User: The target is the PknH-like extracellular domain-containing protein from Actinokineospora.

Target sequence: MINNPDAHLSYRVPTNWQVDATAKPTVAGVDFSGTAAYGSYTCGGTGYSRAFATSATAQNPSDKDITAEKTAKTFTAAFSRVYFPGATVAEPDIRQLEVGGKKAVVATAVVTAKPADPTCASTRGEVAILAIDLDNATADRPRGIALLVVAADLAGGPQTPAPMTEAAVDAILSGATLR

Starting nanobody, numbered sequentially: QVQLQESGGGLVMTGGSLRLSCAVSGRTGSIFNVAWFRQAPGKEREFVSGMLWFVNRTYSADSVKDRFTISRDKTKNTVYLQMNSLKPEDTAVYYCAAPLSYDGLPLSDPRAYDYWGQGTQVTVSS

Structure prediction before any mutation:
């Protein structure tokens, strides 16, 4: 169980993942934390990881309306470019749901790569983001969107550490709870 | 604020090796990635190699990927560039860089980076 007060959510990862409290990337001005990763390896002098998850609350400090769907699309694109550089990123699949009585979406972008050495690097992956509209806007505070990001290899690279499955990624997202 | 300081440059013969260091200090908890760039006289800065800070992912330009290895010592907040099989065309000032925040530009684009070191000269002679 990873509890992240800054993201207003908790989530679970498989037991072979490692939590890294020092990993706090800033993306598009949003500070992510509660980070966990799986499957670090080196191949051909290059470092790889099979998957990671991280979380945050995004807020709109300007007059622009922020939505769970727009936020999920923004961060899906950003994390896909970084974690899978040069790969082809499919248009994200968007599905609507509720989490803790709040409107939410899951955005999933499938990534296809043609690496020079598919025994070292993934050939297929995904970035999947749960975005929850916290509906906490007041006269004094902007609305917040809680985010859980998972990026994962789905195919290619070495047999060990094994890539994730789509089902395992979905389990991480579906197990998230508001806090 | 993040501060970056390179060291380890120098003169080396073709085929030789050097190890560059980039000491990273300040508010290092929010760093997204660290990258090495180089600039030869009369040329634009070009991406050499980079790594994500929050997960084990490294990237290198095609021209160096078989010869250069980027790594990190988390206990010292230091990033290394191990350069092997050096060629005269590797002669340049080498810079390490980090962004304030990732905003969607490619990691190979120097405009993605807000904090830069002062540079260290690498000279590869025949």
């Amino acid at each position: 169980m990873i509890n992240n007060p800054d993201a207003h959510l908790s989530y679970r990862v498989p037991t072979n993942w490692q939590v890294d409290a020092t990993a706090k990337p800033t993306v598009a001005g949003v500070d992510f934390s509660g980070t966990a990763a799986y499957g670090s390896y080196t191949c051909g002098g290059t470092g790889y990881s099979r998957a990671f998850a991280t979380s945050a609350t995004a807020q709109n400090p300007s007059d622009k309306d922020i939505t769970a769907e727009k936020t999920a699309k923004t961060f899906t694109a950003a994390f896909s470019r970084v974690y899978f550089p040069g790969a082809t990123v499919a248009e994200p699949d968007i599905r609507q749901l509720e989490v803790g009585g709040k409107k939410a979406v899951v955005a999933t972008a499938v990534v296809t790569a043609k690496p020079a050495d598919p025994t070292c690097a993934s050939t297929r992956g995904e970035v999947a983001i749960l975005a929850i509209d916290l509906d906490n806007a007041t006269a004094d505070r902007p609305r917040g969107i809680a985010l859980l990001v998972v990026a994962a290899d789905l195919a290619g690279g070495p047999q060990t550490p094994a890539p994730m499955t789509e089902a395992a990624v979905d389990a991480i997202l579906s197990g998230a709870t508001l806090r | 604020q993040v501060q970056l300081q390179e060291s380890g440059g120098g003169l080396v013969m073709t085929g030789g090796s050097l190890r560059l260091s980039c000491a990273v200090s300040g508010r290092t908890g929010s760093i997204f990635n660290v990258a090495w760039f180089r600039q030869a006289p009369g040329k634009e800065r070009e991406f050499v190699s980079g790594m994500l800070w929050f997960v084990n992912r490294t990237y290198s330009a095609d021209s160096v990927k078989d010869r250069f290895t980027i790594s990190r010592d988390k206990t010292k907040n230091t990033v290394y560039l191990q350069m092997n099989s050096l060629k005269p065309e590797d002669t340049a000032v080498y810079y390490c860089a980090a962004p304030l925040s990732y905003d969607g530009l490619p990691l190979s684009d120097p405009r993605a980076y807000d904090y830069w070191g002062q540079g260290t000269q690498v000279t590869v002679s025949s």

Reply: All structures and binding effects here are computed estimates that experiments would have to confirm.

User: What is the expected affinity change when the nanobody carries F54V and N56K?

Reply: A large decrease. In CDR2, F54 rests against target A23, P25 and F52, while N56 hydrogen-bonds to target S40 and the backbone of Y41 and Y48. The variant cannot be placed reliably, so lost ring packing and hydrogen bonds are only plausible causes.

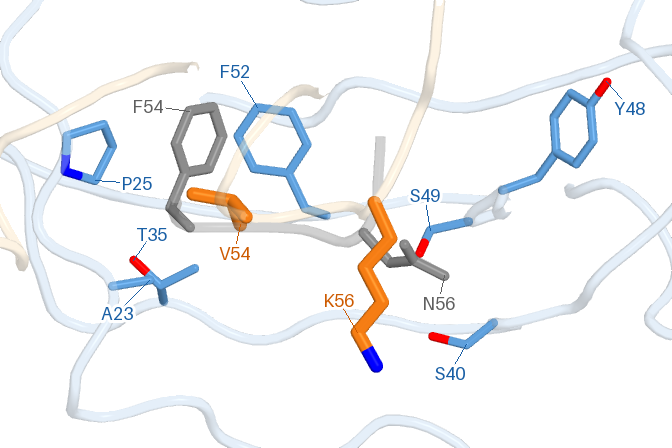
N56K and F54V near target P25, S40 and F52, with old side chains gray, new ones orange and target residues blue. In every panel, a dashed line is a polar contact in that particular model; only those that persist from model to model count as bonds in the text.

User: If the binder carried G29E and S101K, would its binding get stronger?

Reply: No, it is predicted to weaken sharply. S101 in CDR3 touches target T26 and hydrogen-bonds to the target backbone at A28 and G29. Lysine only grazes them, perhaps being too long. Binder position 29, in CDR1, stays peripheral.

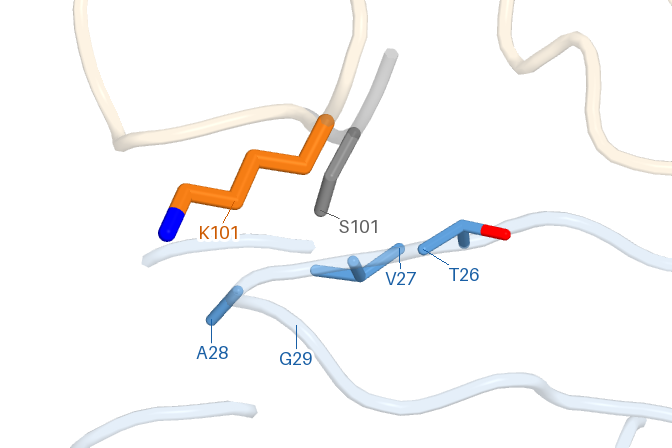
S101K beside target T26, A28 and G29.

User: Is the design with S30K, N33R, V34A and N56F stronger or weaker than the start?

Reply: A stronger binder by prediction, so it becomes the reference for further replacements. K30 forms a salt bridge with target D31. F56 trades asparagine's side-chain hydrogen bonds for packing against target S40 and G47, keeping its backbone bonds to S49. Binder positions 33 and 34 make no steady contact before or after. No single replacement can take the credit.

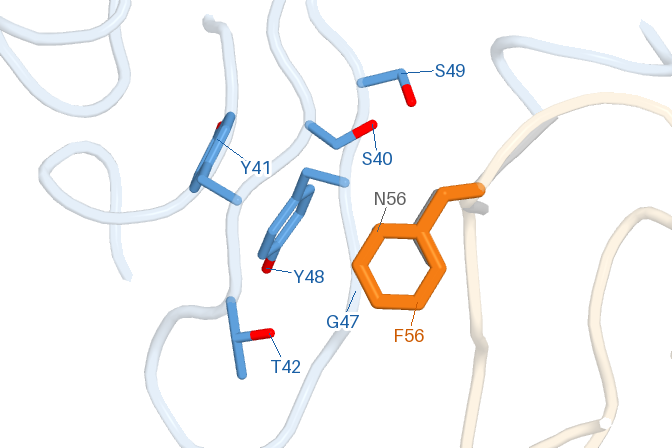
N56F beside target S40, G47 and S49.

User: How is affinity expected to change with G29V and F54L?

Reply: It falls steeply, and no dependable bound structure emerges. Binder G29 only skims the target, whereas F54 sits against target A23, P25, F52 and V82. Leucine may fill that nonpolar patch poorly, though losing glycine's flexibility could also matter.

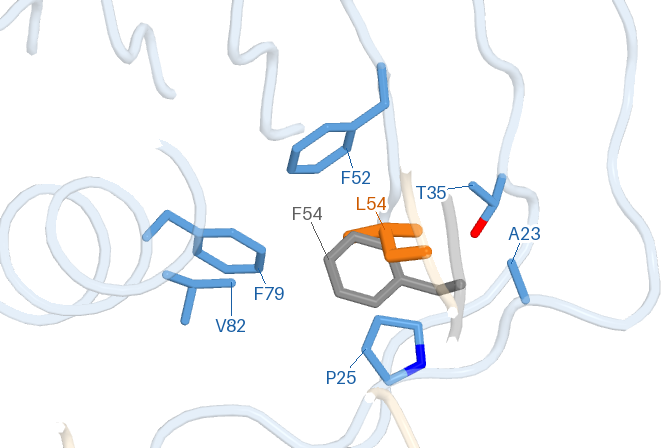
F54L among target A23, P25, F52 and V82.

User: Would G29D alone strengthen binding?

Reply: Yes, predicted binding gets stronger, and this becomes the reference. Like glycine, aspartate hardly touches the target, but its negative charge may suit nearby target K24. Binder S101 and Y102 regain contacts with target T26, while binder K30 loses its backbone bonds there.

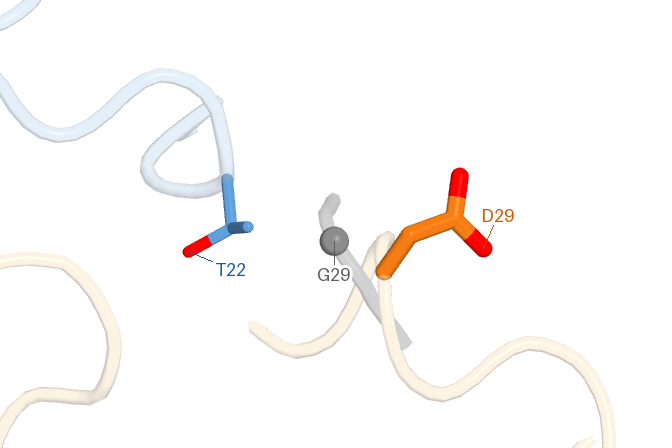
G29D near target T22.

User: Which better describes R57Y with Y102F: stronger than the reference, or weaker?

Reply: Much weaker, as modelled. R57 lies against target Y48. Y102 in CDR3 contacts target V27, A78 and V82, pairs with the backbone of T26 and A28, and hydrogen-bonds to R81. Losing its hydroxyl may matter, but the variant has no reliable placement to examine.

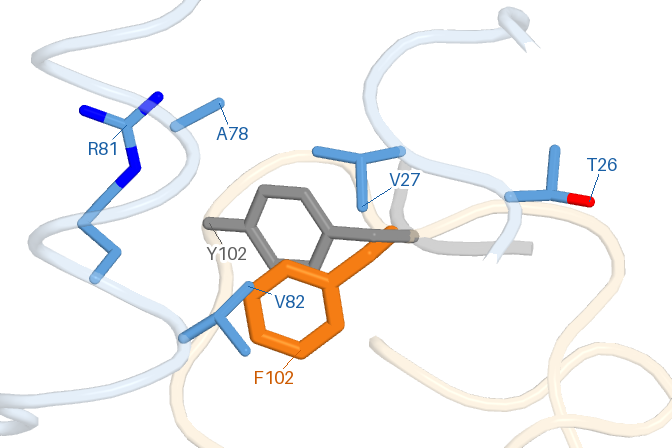
Y102F near target V27, R81 and V82.

User: What affinity change is expected from Y59V and Y102V?

Reply: A large decrease. Binder position 59 loses its hydrogen bond to the target's V82 backbone and its packing against P85, while V102 merely brushes target T26. Valine is probably too short to cover what the tyrosines reach.

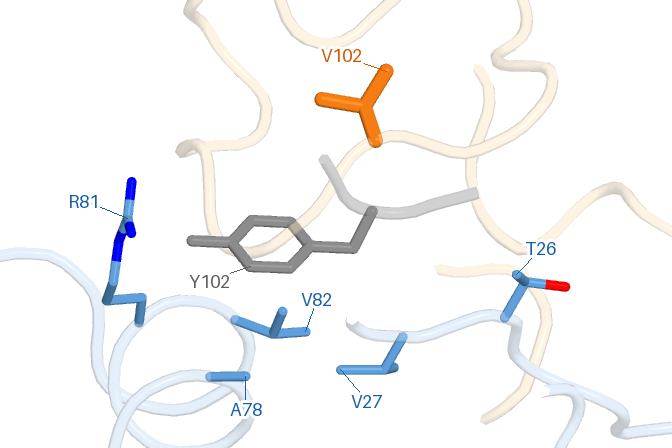
Y102V near target T26, A78 and V82.

User: If the binder carried F32M, S101I, Y102L and L107F, would it bind more tightly?

Reply: No, computed binding weakens greatly. M32 keeps target P25 but loses V82, and I101 and F107 lose target T26 and P85, respectively. L102 retains only packing against target V27 and V82. The losses are too widespread to blame one replacement.

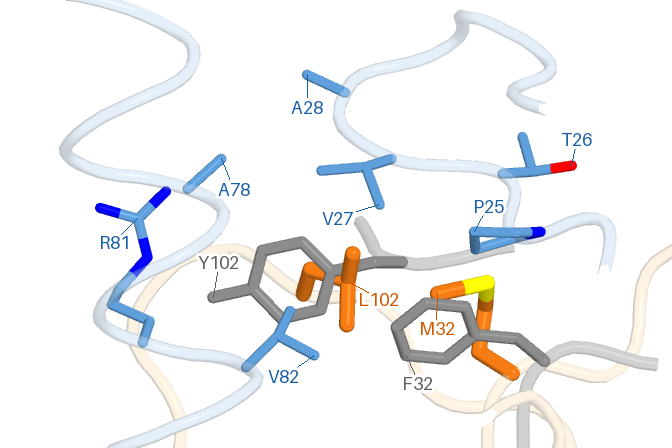
Y102L and F32M near target P25, V27 and V82.

User: Does S101K by itself make a stronger or a weaker binder?

Reply: A weaker one in the prediction. Both residues contact target T26, and binder Y102 even gains packing against target R81, so the contacts don't explain it. Lysine's size or charge may be unwelcome.

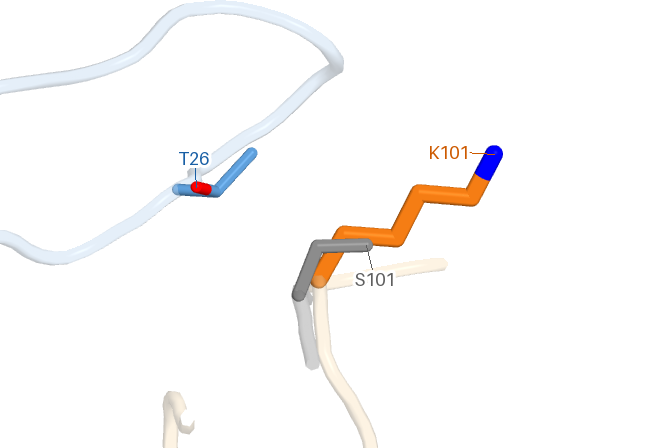
S101K beside target T26.

User: What is the expected affinity change for D29R with Y102L?

Reply: A large decrease. R29 brings a positive charge close to target K24, suggesting repulsion. L102 keeps target V27, V82 and the A28 backbone bond, but loses A78 and the bonds to T26 and R81. Either replacement could be responsible.

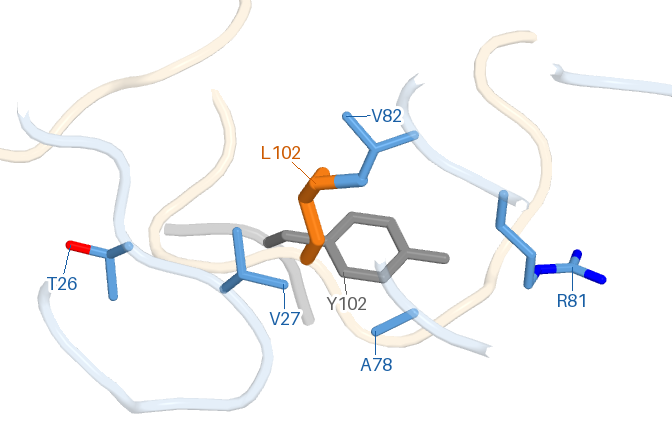
Y102L near target V27, A78, R81 and V82.

User: Would binding get stronger with L52D and Y102F?

Reply: No, it is predicted to become far weaker, and the binder shifts position. D52 loses leucine's contact with target V82, a nonpolar residue that probably suits a charge poorly. F102 lies against target R81 and V82 but no longer hydrogen-bonds to R81 or A28.

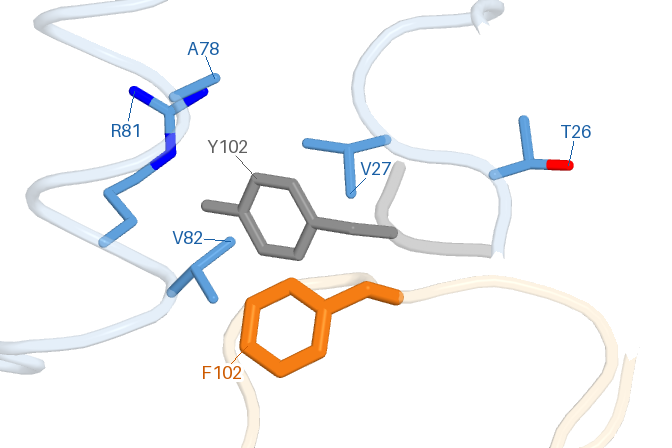
Y102F beside target T26, R81 and V82.

User: Is the V55L design stronger or weaker than the reference?

Reply: Far weaker, by prediction. Both side chains touch target F52 and Y83, so the contacts offer no explanation. Valine's compact, beta-branched shape may fit this CDR2 position better.

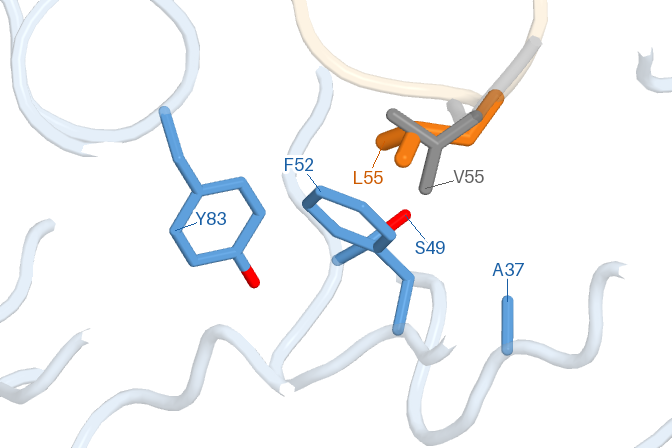
V55L near target F52 and Y83.

User: What should F56P and R57S do to predicted affinity?

Reply: They lower it greatly, leaving no trustworthy bound arrangement. In the reference, F56 pairs its backbone with target S49, and R57 leans on target Y48. Proline lacks a backbone NH and could disrupt that pairing, while serine has little of arginine's reach.

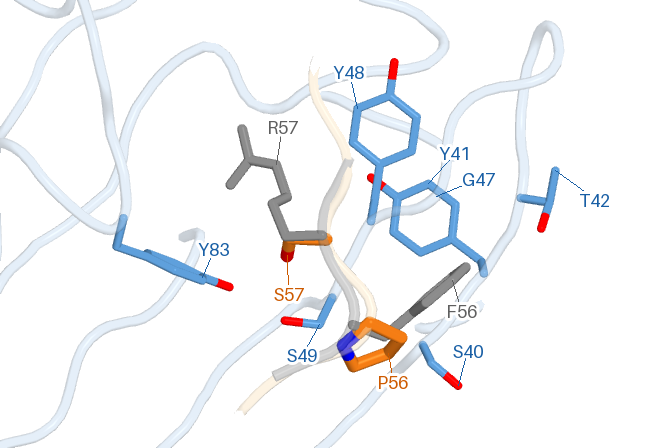
F56P and R57S near target S40, Y48 and S49.

User: If the binder carried F32Y, Y59M, Y102F and G104L, would binding strengthen?

Reply: No, modelled binding drops sharply. Y32 only grazes target P25 and T26, M59 loses target V82 and P85, and F102 keeps just target V27 and V82. L104 meets target R81 more fully than glycine does, apparently without compensating.

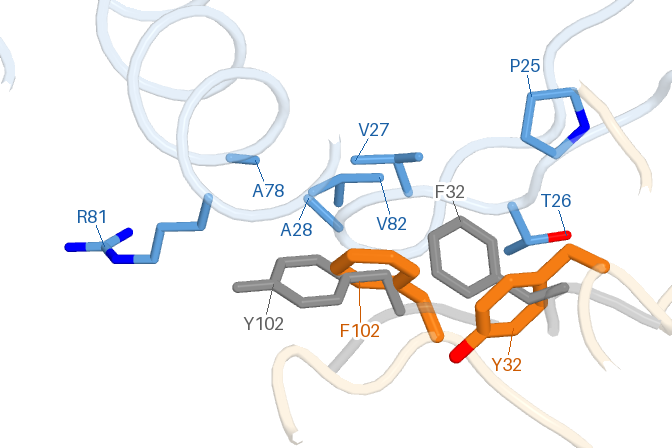
Y102F and F32Y near target P25, T26 and V82.

User: Which describes L107F with S108Y: a stronger binder or a weaker one?

Reply: A stronger one, as computed, and it becomes the reference. In CDR3, F107 rests on target P85 as leucine does, and position 108 has no steady contact either way. Aromatic rings often stack well on proline, but the contacts don't show why this pair helps or which replacement matters.

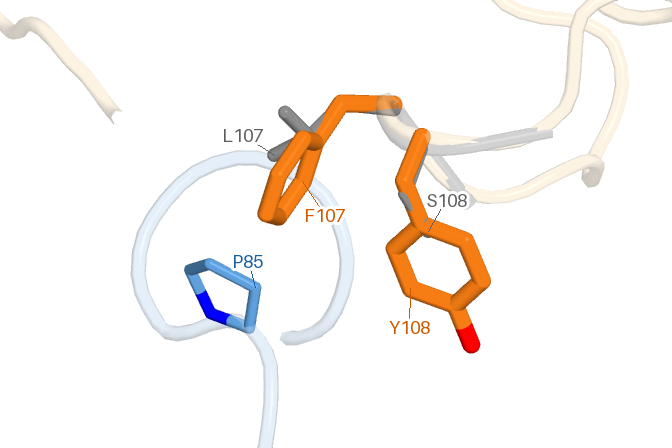
L107F and S108Y near target P85.

User: What affinity change is expected with D29Y, K30S, F56N and F107L?

Reply: A large decrease. Y29 makes no steady contact, and S30 exchanges the salt bridge with target D31 for backbone bonds to T26. N56 recovers its original hydrogen bonds, and L107 still touches target P85. Removing the CDR1 charges may contribute, though that effect is not isolated.

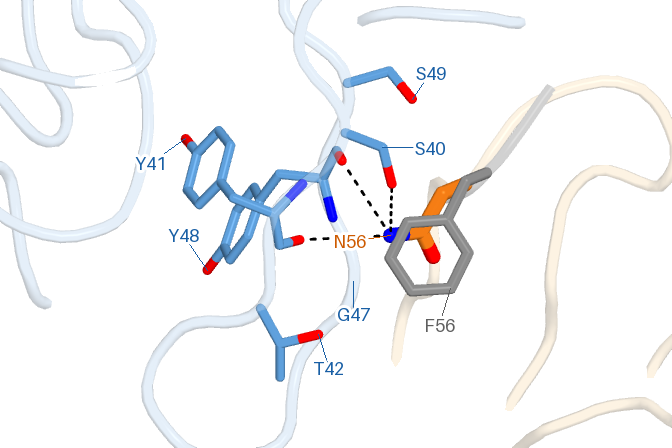
F56N beside target S40, Y41 and Y48.

User: Which design is best overall?

Reply: The one carrying G29D, S30K, N33R, V34A, N56F, L107F and S108Y. It is predicted to bind far better than the start, with a confidently modelled interface.

Its sequence: QVQLQESGGGLVMTGGSLRLSCAVSGRTDKIFRAAWFRQAPGKEREFVSGMLWFVFRTYSADSVKDRFTISRDKTKNTVYLQMNSLKPEDTAVYYCAAPLSYDGLPFYDPRAYDYWGQGTQVTVSS

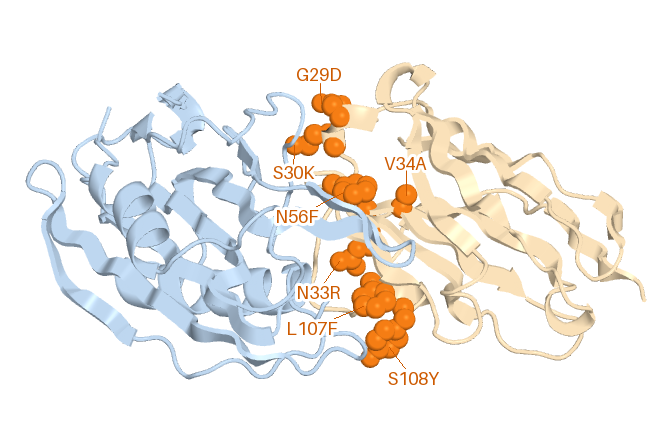
The final complex, with the target pale blue, the binder pale orange and side chains that differ from the start as orange spheres.

User: What does this target want from a binder?

Reply: The predictions favor nonpolar and aromatic coverage of target P25, V27, F52, V82 and Y83, supplied by binder F32, L52, F54, V55 and Y102. Binder Y59 and F107 add rings against target P85. Backbone pairing joins binder F56 and T58 to target S49 and G47, and binder Y102 to target T26 and A28.

Around that core, they favor complementary charges: binder K30 with target D31, framework K74 with target D20, and probably binder D29 near target K24. G29D is the only gain traced to a single replacement.

They disfavor leucine at binder position 55 and lysine at 101, each tested alone. Every design replacing F54, Y59 or Y102 also fares much worse, although always alongside other replacements. With the same caveat, avoid arginine at binder position 29, aspartate at 52 and proline at 56.